Exploring a nanobody interface with YoeB

The starting design is a nanobody modelled against YoeB, a bacterial endoribonuclease.

Target sequence: MPKVLLSARAFNDFMYWAHNDRKILDKINALLNDIERNGVMNGIGKPERLKHEEGYSRRINDEHRMIYKMKGDVIAVKSCKGHYEDK

Starting nanobody: QVQLQESGGGLVQAGGSLRLSCAASGSTSRIASMGWYRQAPGKEREFVATIISSGKIYYADSVKGRFTISRDNAKNTVYLQMNSLKPEDTAVYYCAVAVAVEDDEDEFLLYWGQGTQVTVSS

This is the structural model for those sequences.
């Protein structure tokens, strides 16, 4: 199991998915496990480095992305609902 | 830090019941959610149920009506009462606890238990 830190936004996004679409929540957990196994730039969900800030993205589906960074071996999730627009 | 102690798994016939427990100890004053996930052999981990600090409860559709999550706040313990068990419920069940970071209430650290095996025979 990966070590995970959630921002307040990410925690609320998790609860939103727990309420509204548990398959999305399961996909997010698969992405977290994949990051632990394959690192930040390899694996499922079209890994990308953010253009204008520290961090990475993984695609959840056409509409939603998981935005995160690494703090040592901890996956620090910034958000996991909506389409992130790099500033 | 938070330590999690899971118990209550085992072997049961289809139609039977089990009750899982997960006791949290350590820095537990800031628990935001307590819940359960499961992982069957060869599959990814899936959501089962969670209860948040407000008392709101969420279930996966596959367990709704059969499983009941509850929390004893005095003991910082979450329970999963599993009734009408089916062979497809066979999995390792993991306790998951989100704890607000002490000096930063805008962040939550997710802790996982070691897992407890539930096996439902047909």
């Amino acid at each position: 199991m990966p070590k995970v830190l959630l921002s307040a936004r990410a925690f609320n996004d998790f609860m939103y998915w727990a309420h509204n679409d548990r398959k999305i929540l399961d996909k997010i957990n698969a992405l977290l496990n994949d990051i632990e196994r394959n690192g930040v730039m390899n694996g499922i969900g079209k890994p990308e480095r953010l253009k204008h800030e520290e961090g990475y993205s993984r695609r959840i589906n056409d509409e939603h992305r998981m935005i995160y960074k690494m703090k040592g071996d901890v996956i620090a999730v910034k958000s996991c609902k909506g389409h992130y627009e790099d500033k | 830090q938070v330590q999690l102690q899971e118990s209550g798994g085992g072997l049961v016939q289809a139609g039977g019941s089990l009750r899982l427990s997960c006791a949290a100890s350590g820095s537990t004053s800031r628990i935001a959610s307590m819940g359960w996930y499961r992982q069957a052999p060869g599959k990814e981990r899936e959501f089962v149920a969670t209860i948040i600090s407000s008392g709101k409860i969420y279930y996966a559709d596959s367990v709704k009506g059969r499983f009941t999550i509850s929390r004893d706040n005095a003991k910082n313990t979450v329970y999963l009462q599993m009734n009408s068990l089916k062979p497809e419920d066979t999995a390792v069940y993991y306790c998951a606890v989100a704890v607000a970071v002490e000096d930063d209430e805008d962040e939550f650290l997710l802790y996982w238990g070691q897992g407890t095996q539930v096996t439902v025979s047909s």

Residues are numbered sequentially along each chain, not by an antibody scheme. Every structure and outcome here is a computed prediction rather than a laboratory finding.

The nanobody's third binding loop, CDR3, runs along a target strand, forming backbone hydrogen bonds with Val4, Leu6 and the adjoining Ala8. CDR1 and CDR2 rest against a target helix bearing Phe11, Met15, Ala18 and His19. The framework also takes part: its Phe47 lies against the target's Arg22 and Leu25, while its Glu44 and Asp61 form salt bridges with the target's Arg37 and Arg22, respectively. Each mutant carries one replacement and is compared with the current lead, initially this design.

1. Q: Glu107 in CDR3 lies against the target's Leu5. What does E107T do? A: It is predicted to diminish binding, and the mutant cannot be placed reliably. Threonine is shorter and uncharged, so it may suit the surroundings of the target's Leu5 and nearby Lys71 less well.

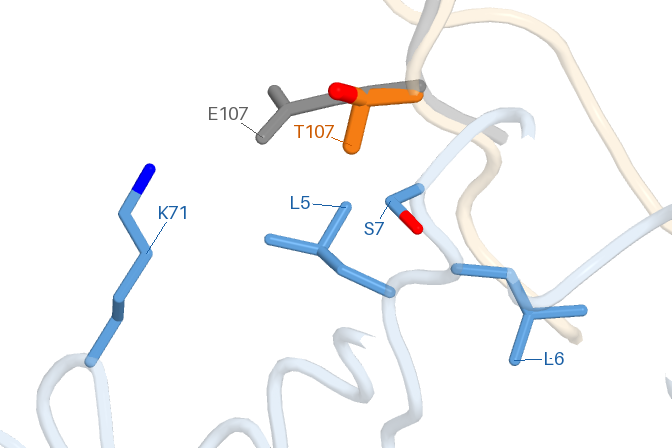
E107T near the target's Leu5 and Lys71, with the old side chain gray, the new one orange and target residues blue. In every panel, a dashed line is a polar contact in that particular model; some don't hold up in repeat predictions, and the text doesn't count them.

2. Q: Leu110 in CDR3 touches the target's Val4 and shares a backbone hydrogen bond with it. How does L110R fare? A: A boost in binding is predicted, making this the current lead. Arginine keeps those contacts and hydrogen-bonds to the target's Asn29, probably helped by its long stem and polar tip. Elsewhere, nanobody Arg45 gains a hydrogen bond to target Asn33, though the Glu44 salt bridge goes and nanobody Glu46 nears the similarly charged target Asp26.

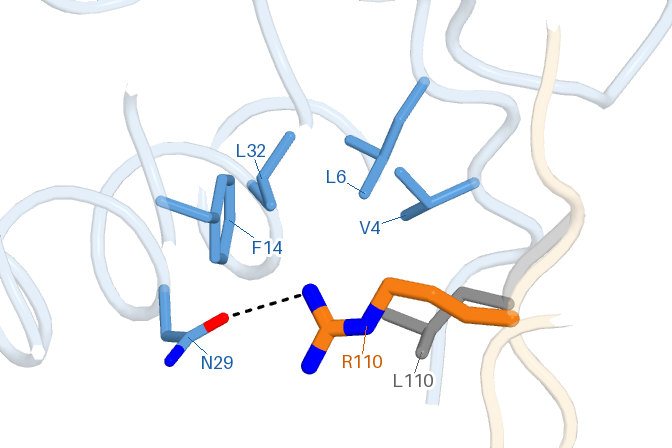
L110R with the target's Val4, Asn29 and Leu32.

3. Q: Phe108 in CDR3 nestles against the target's Ala8 and Phe11, with a backbone hydrogen bond to Leu6. What follows from F108V? A: Predicted binding diminishes sharply, and no dependable arrangement emerges. Valine probably cannot cover the surface that the ring does.

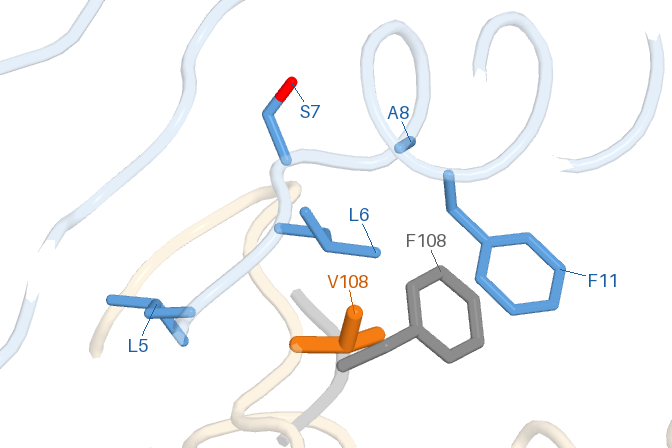
F108V beside the target's Leu6, Ala8 and Phe11.

4. Q: Tyr58 in CDR2 rests on the target's Ala18 and His19. What is the effect of Y58D? A: This is predicted to diminish binding greatly, leaving the nanobody's position uncertain. A short, charged aspartate is likely a poor substitute for a broad ring against the helix.

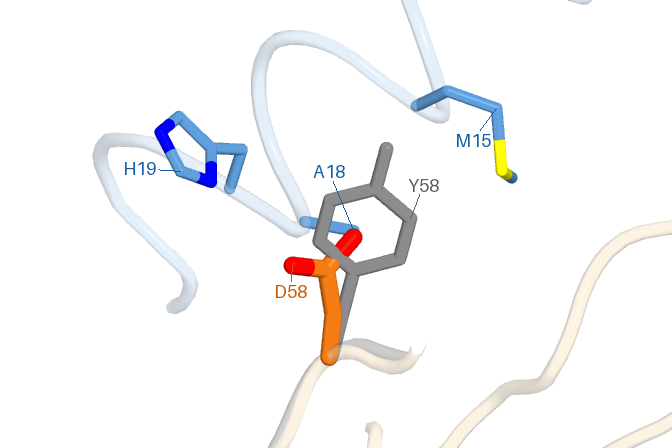
Y58D laid onto the earlier design's pose, near the target's Met15, Ala18 and His19.

5. Q: Ile52 in CDR2 contacts the target's Met15. What happens with I52G? A: Binding is expected to diminish steeply, and the model settles on no clear placement. Glycine offers no side chain to meet the greasy methionine and may also loosen the loop.

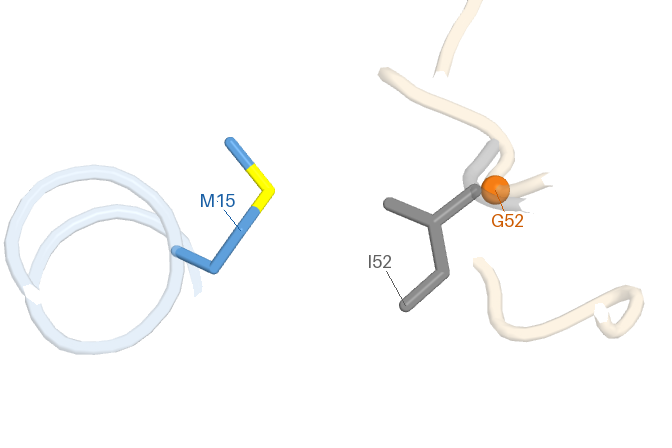
I52G laid onto the earlier design's pose, beside the target's Met15.

6. Q: Ser33 in CDR1 sits against the target's Phe11. How does S33L compare? A: The prediction is for much diminished binding, without a trustworthy model of the complex. Leucine is hydrophobic like the ring, but there may be too little room for it.

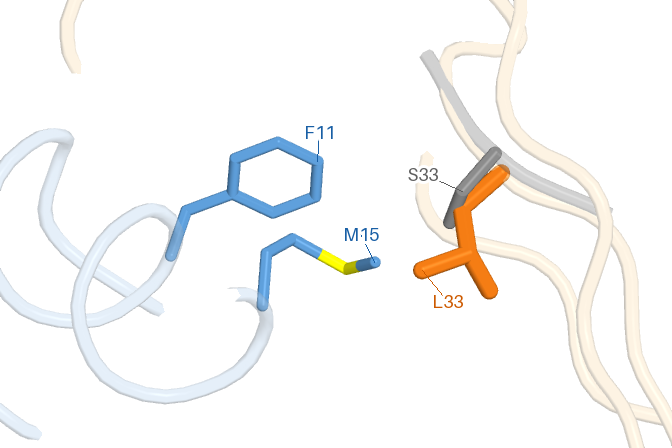
S33L with the target's Phe11 and Met15.

7. Q: Phe108 still meets the target's Leu6, Ala8 and Phe11. What about F108W? A: It is predicted to diminish binding severely, with the docking unresolved. Tryptophan is aromatic too, but its larger double ring presumably fits this space badly.

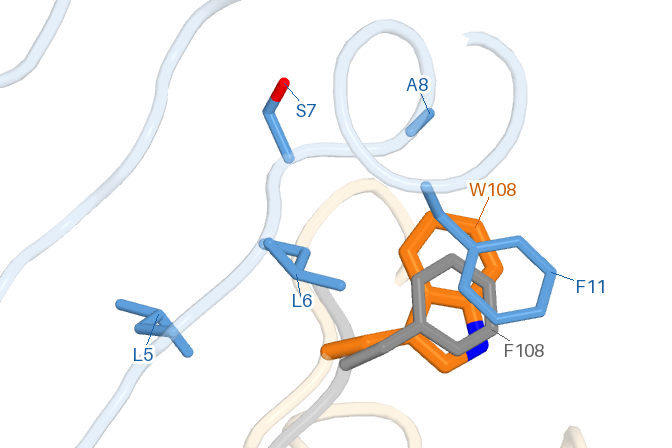
F108W beside the target's Leu6, Ala8 and Phe11.

8. Q: Ala98 in CDR3 touches the target's Phe11. What does A98P bring? A: Predicted binding diminishes. Proline keeps that contact and the nanobody's Glu44 salt bridge returns, but its Ser33 leaves Phe11 and its Arg45 loses the bond to target Asn33. Proline's constrained backbone may shift the loop without reaching any new surface.

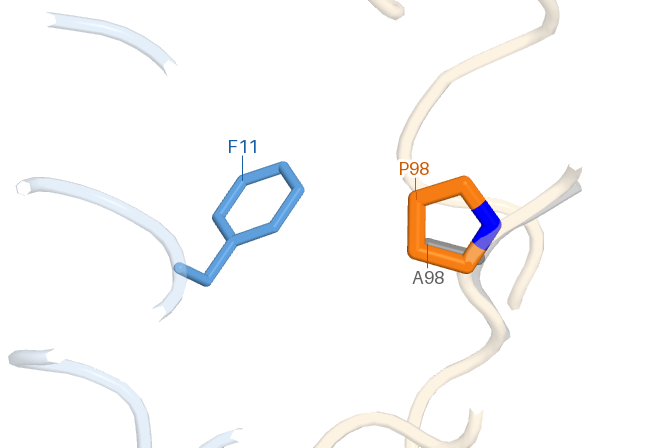
A98P next to the target's Phe11.

9. Q: Glu107 remains against the target's Leu5. How does E107F turn out? A: A large drop in binding is predicted, and the mutant finds no reliable seat. Both threonine and phenylalanine remove a flexible, negative side chain near the target's Lys71, suggesting that charge matters here.

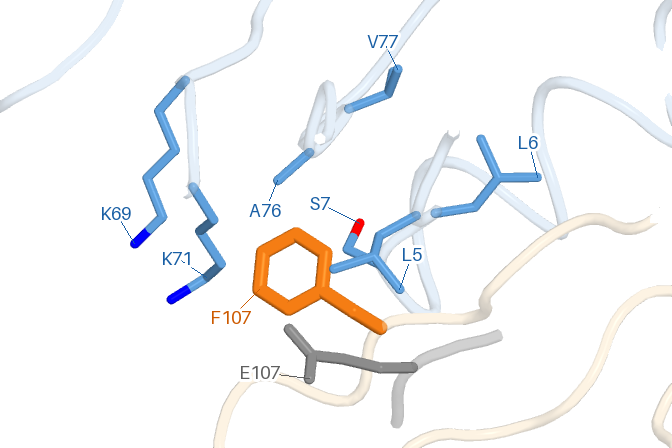
E107F among the target's Leu5, Lys69, Lys71 and Ala76.

10. Q: Ala98 has the target's Phe11 as its partner. What comes of A98H? A: It is predicted to boost binding greatly, and the mutant becomes the current lead. Histidine touches the target's Leu6 and Phe14 as well as Phe11, so its ring probably fills space that alanine leaves open. This apparently outweighs nanobody Arg45 losing its bond to target Asn33 and nanobody Tyr94 leaving target Met1.

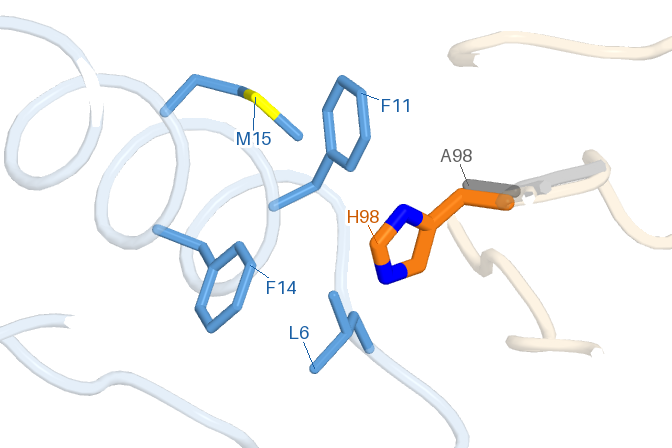
A98H with the target's Leu6, Phe11 and Phe14.

11. Q: Asp106 in CDR3 shares a backbone hydrogen bond with the target's Ala8. Where does D106T leave the design? A: Binding gets a predicted boost, so this replacement is carried forward. The same bond remains, and the contacts do not explain the gain. Threonine's liking for extended backbones, or one less charge in an acidic loop, might contribute.

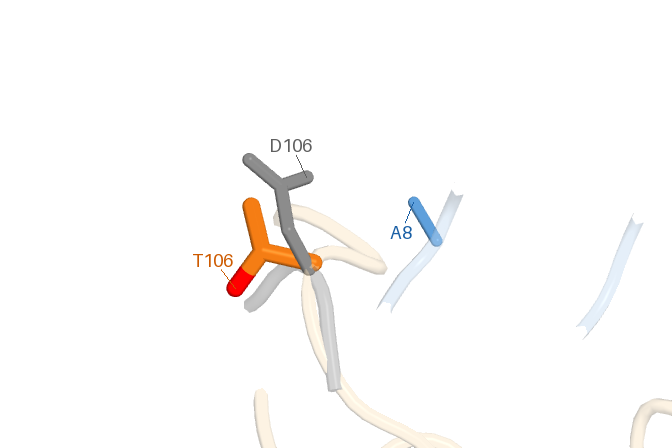
D106T beside the target's Ala8.

12. Q: Ser33 lies next to the target's Phe11. What does S33V change? A: The model expects it to diminish binding. Valine touches Phe11 and the target's Met15, which nanobody Tyr58 also reaches. However, the nanobody's Ala32 leaves Phe11, its Ile52 leaves Met15, and its Glu44 salt bridge is lost. As with leucine, added bulk seems to crowd this spot.

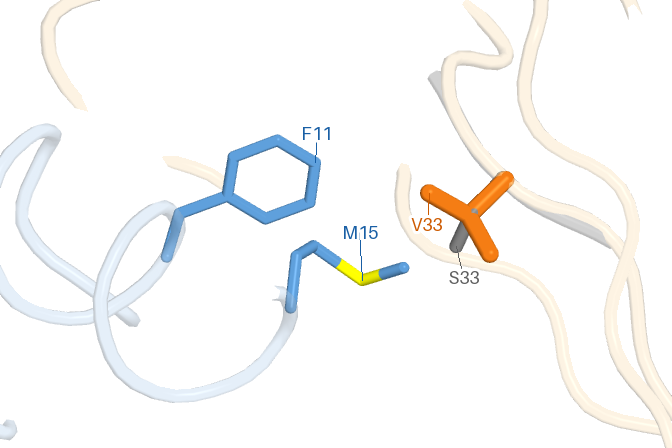
S33V with the target's Phe11 and Met15.

13. Q: Arg110 in CDR3 engages the target's Val4 and hydrogen-bonds to Asn29. How does R110F perform? A: Predicted binding is heavily diminished. Phenylalanine keeps the Val4 contacts and reaches target Phe14, but cannot hydrogen-bond to Asn29. The nanobody's Ser33 and Ile52 contacts and Glu44 salt bridge also disappear, suggesting that the rigid ring disturbs the wider fit.

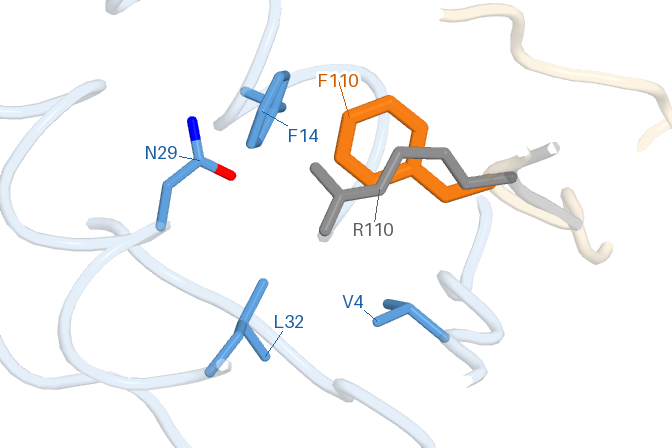
R110F near the target's Val4, Phe14 and Asn29.

14. Q: Phe108 bonds to the target's Leu6 backbone and touches Ala8 and Phe11. What results from F108M? A: This replacement is predicted to diminish binding markedly. Methionine retains the Leu6 bond and the Phe11 contact but loses Ala8. Being hydrophobic is apparently not enough without the ring's flat shape.

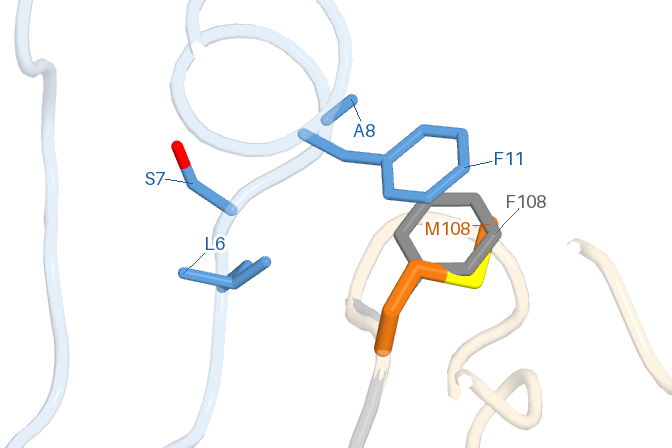
F108M beside the target's Leu6, Ala8 and Phe11.

15. Q: With Phe108 against the target's Ala8 and Phe11, what does F108G do? A: Expected binding diminishes drastically, and the complex has no convincing geometry. Glycine likely leaves a gap and makes the backbone that pairs with target Leu6 more flexible.

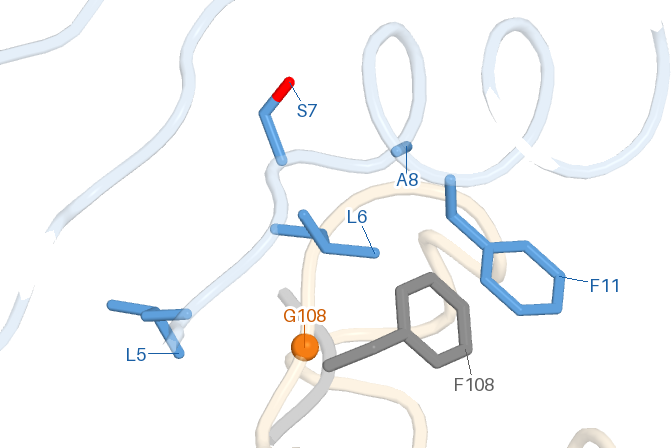
F108G laid onto the earlier design's pose, near the target's Leu6, Ala8 and Phe11.

16. Q: Tyr59 in CDR2, which starts out with a backbone hydrogen bond to the target's Arg22, only grazes it in the current lead. How does Y59L fare? A: It is predicted to diminish binding, although the backbone bond reappears. The contacts do not account for the loss; tyrosine may help support the nanobody's own structure.

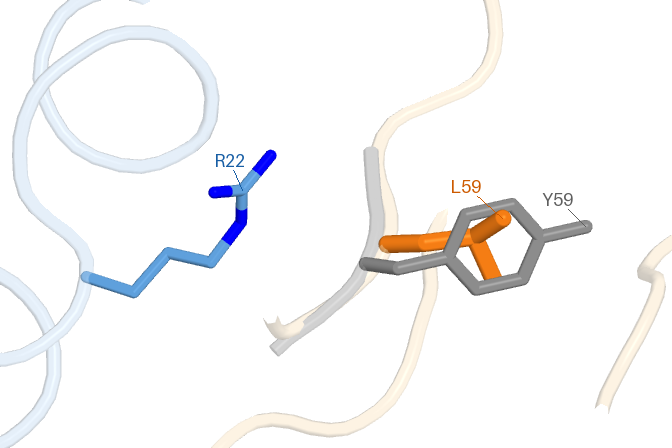
Y59L next to the target's Arg22.

17. Q: Tyr59 is still in faint contact with the target's Arg22. What is the outcome of Y59E? A: Diminished binding is predicted. Glutamate makes the backbone bond to Arg22, but the salt bridges from nanobody Asp61 and Glu44 are lost. Placing a negative charge near an arginine does not guarantee a pairing, and losing the tyrosine ring may again be the cost.

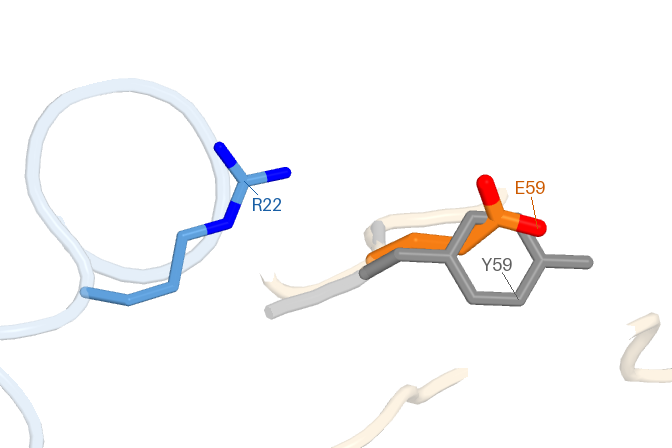
Y59E next to the target's Arg22.

18. Q: Phe108 continues to contact the target's Leu6, Ala8 and Phe11. How does F108S compare? A: The mutant is predicted to bind far more weakly and cannot be positioned with certainty. Small, polar serine probably leaves the nonpolar patch uncovered.

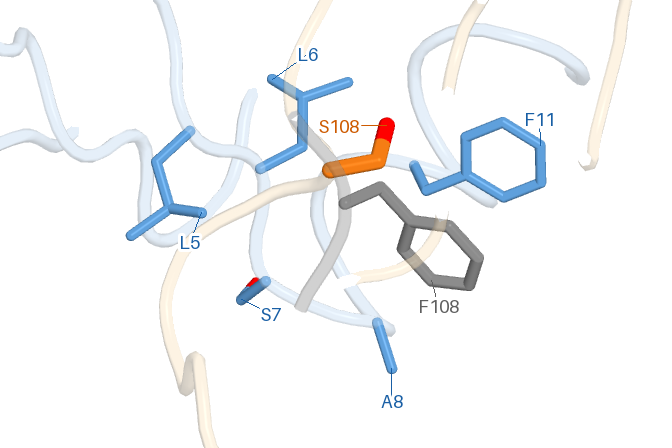
F108S laid onto the earlier design's pose, near the target's Leu6, Ala8 and Phe11.

19. Q: Ile52 leans on the target's Met15. What follows from I52L? A: It is predicted to boost binding and joins the current lead. Leucine keeps the Met15 contact, while the nanobody's Glu44 salt bridge and the contact between its His98 and target Leu6 drop out. No new contact explains the gain, but leucine's different branching may fit methionine better.

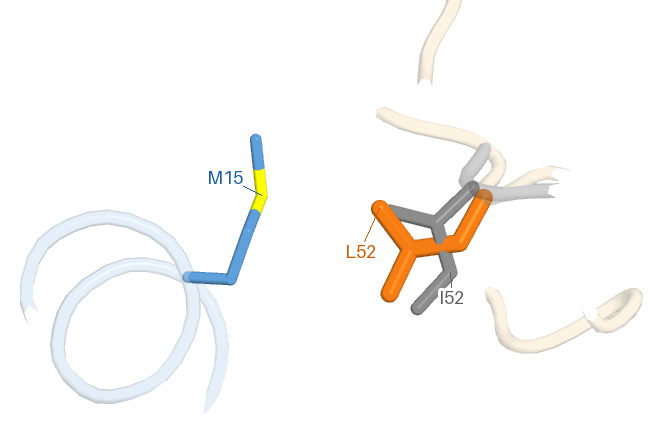
I52L beside the target's Met15.

The best design combines L110R, A98H, D106T and I52L, and is predicted to bind far better than the start. Its interface is confidently modelled and includes a salt bridge between nanobody Glu107 and target Lys71.

Final nanobody: QVQLQESGGGLVQAGGSLRLSCAASGSTSRIASMGWYRQAPGKEREFVATILSSGKIYYADSVKGRFTISRDNAKNTVYLQMNSLKPEDTAVYYCAVHVAVEDDETEFLRYWGQGTQVTVSS

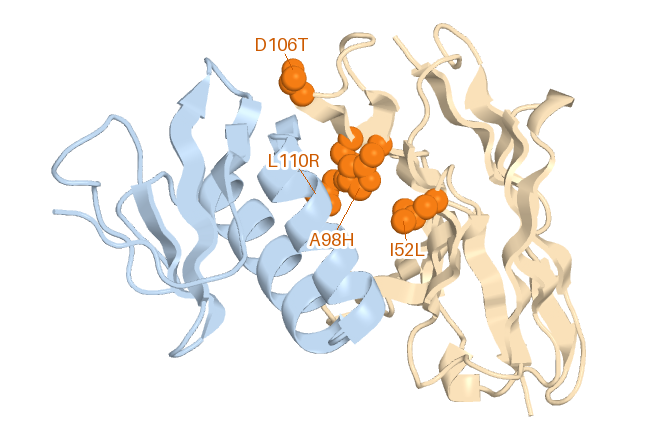
The whole final complex, with the target pale blue, the nanobody pale orange and side chains that differ from the start as orange spheres.

The predictions favor a binder that pairs its backbone with the target's Val4 to Ala8 stretch while covering the helical face around Phe11, Phe14 and Met15. In CDR3, they favor phenylalanine at 108 over every smaller or larger alternative tried, histidine at 98 against target Phe11 and Phe14, and arginine at 110 reaching target Asn29. Glutamate is preferred at 107, near target Lys71, and threonine over aspartate at 106. In the other loops, they favor a small serine at 33, leucine at 52 against target Met15, and tyrosines at 58 and 59.

They disfavor added bulk at binder position 33, glycine at 52, acidic residues at 58 or 59, proline at 98, and phenylalanine at 107 or 110. The salt bridge from nanobody Glu44 to target Arg37 appears dispensable, since the best design lacks it.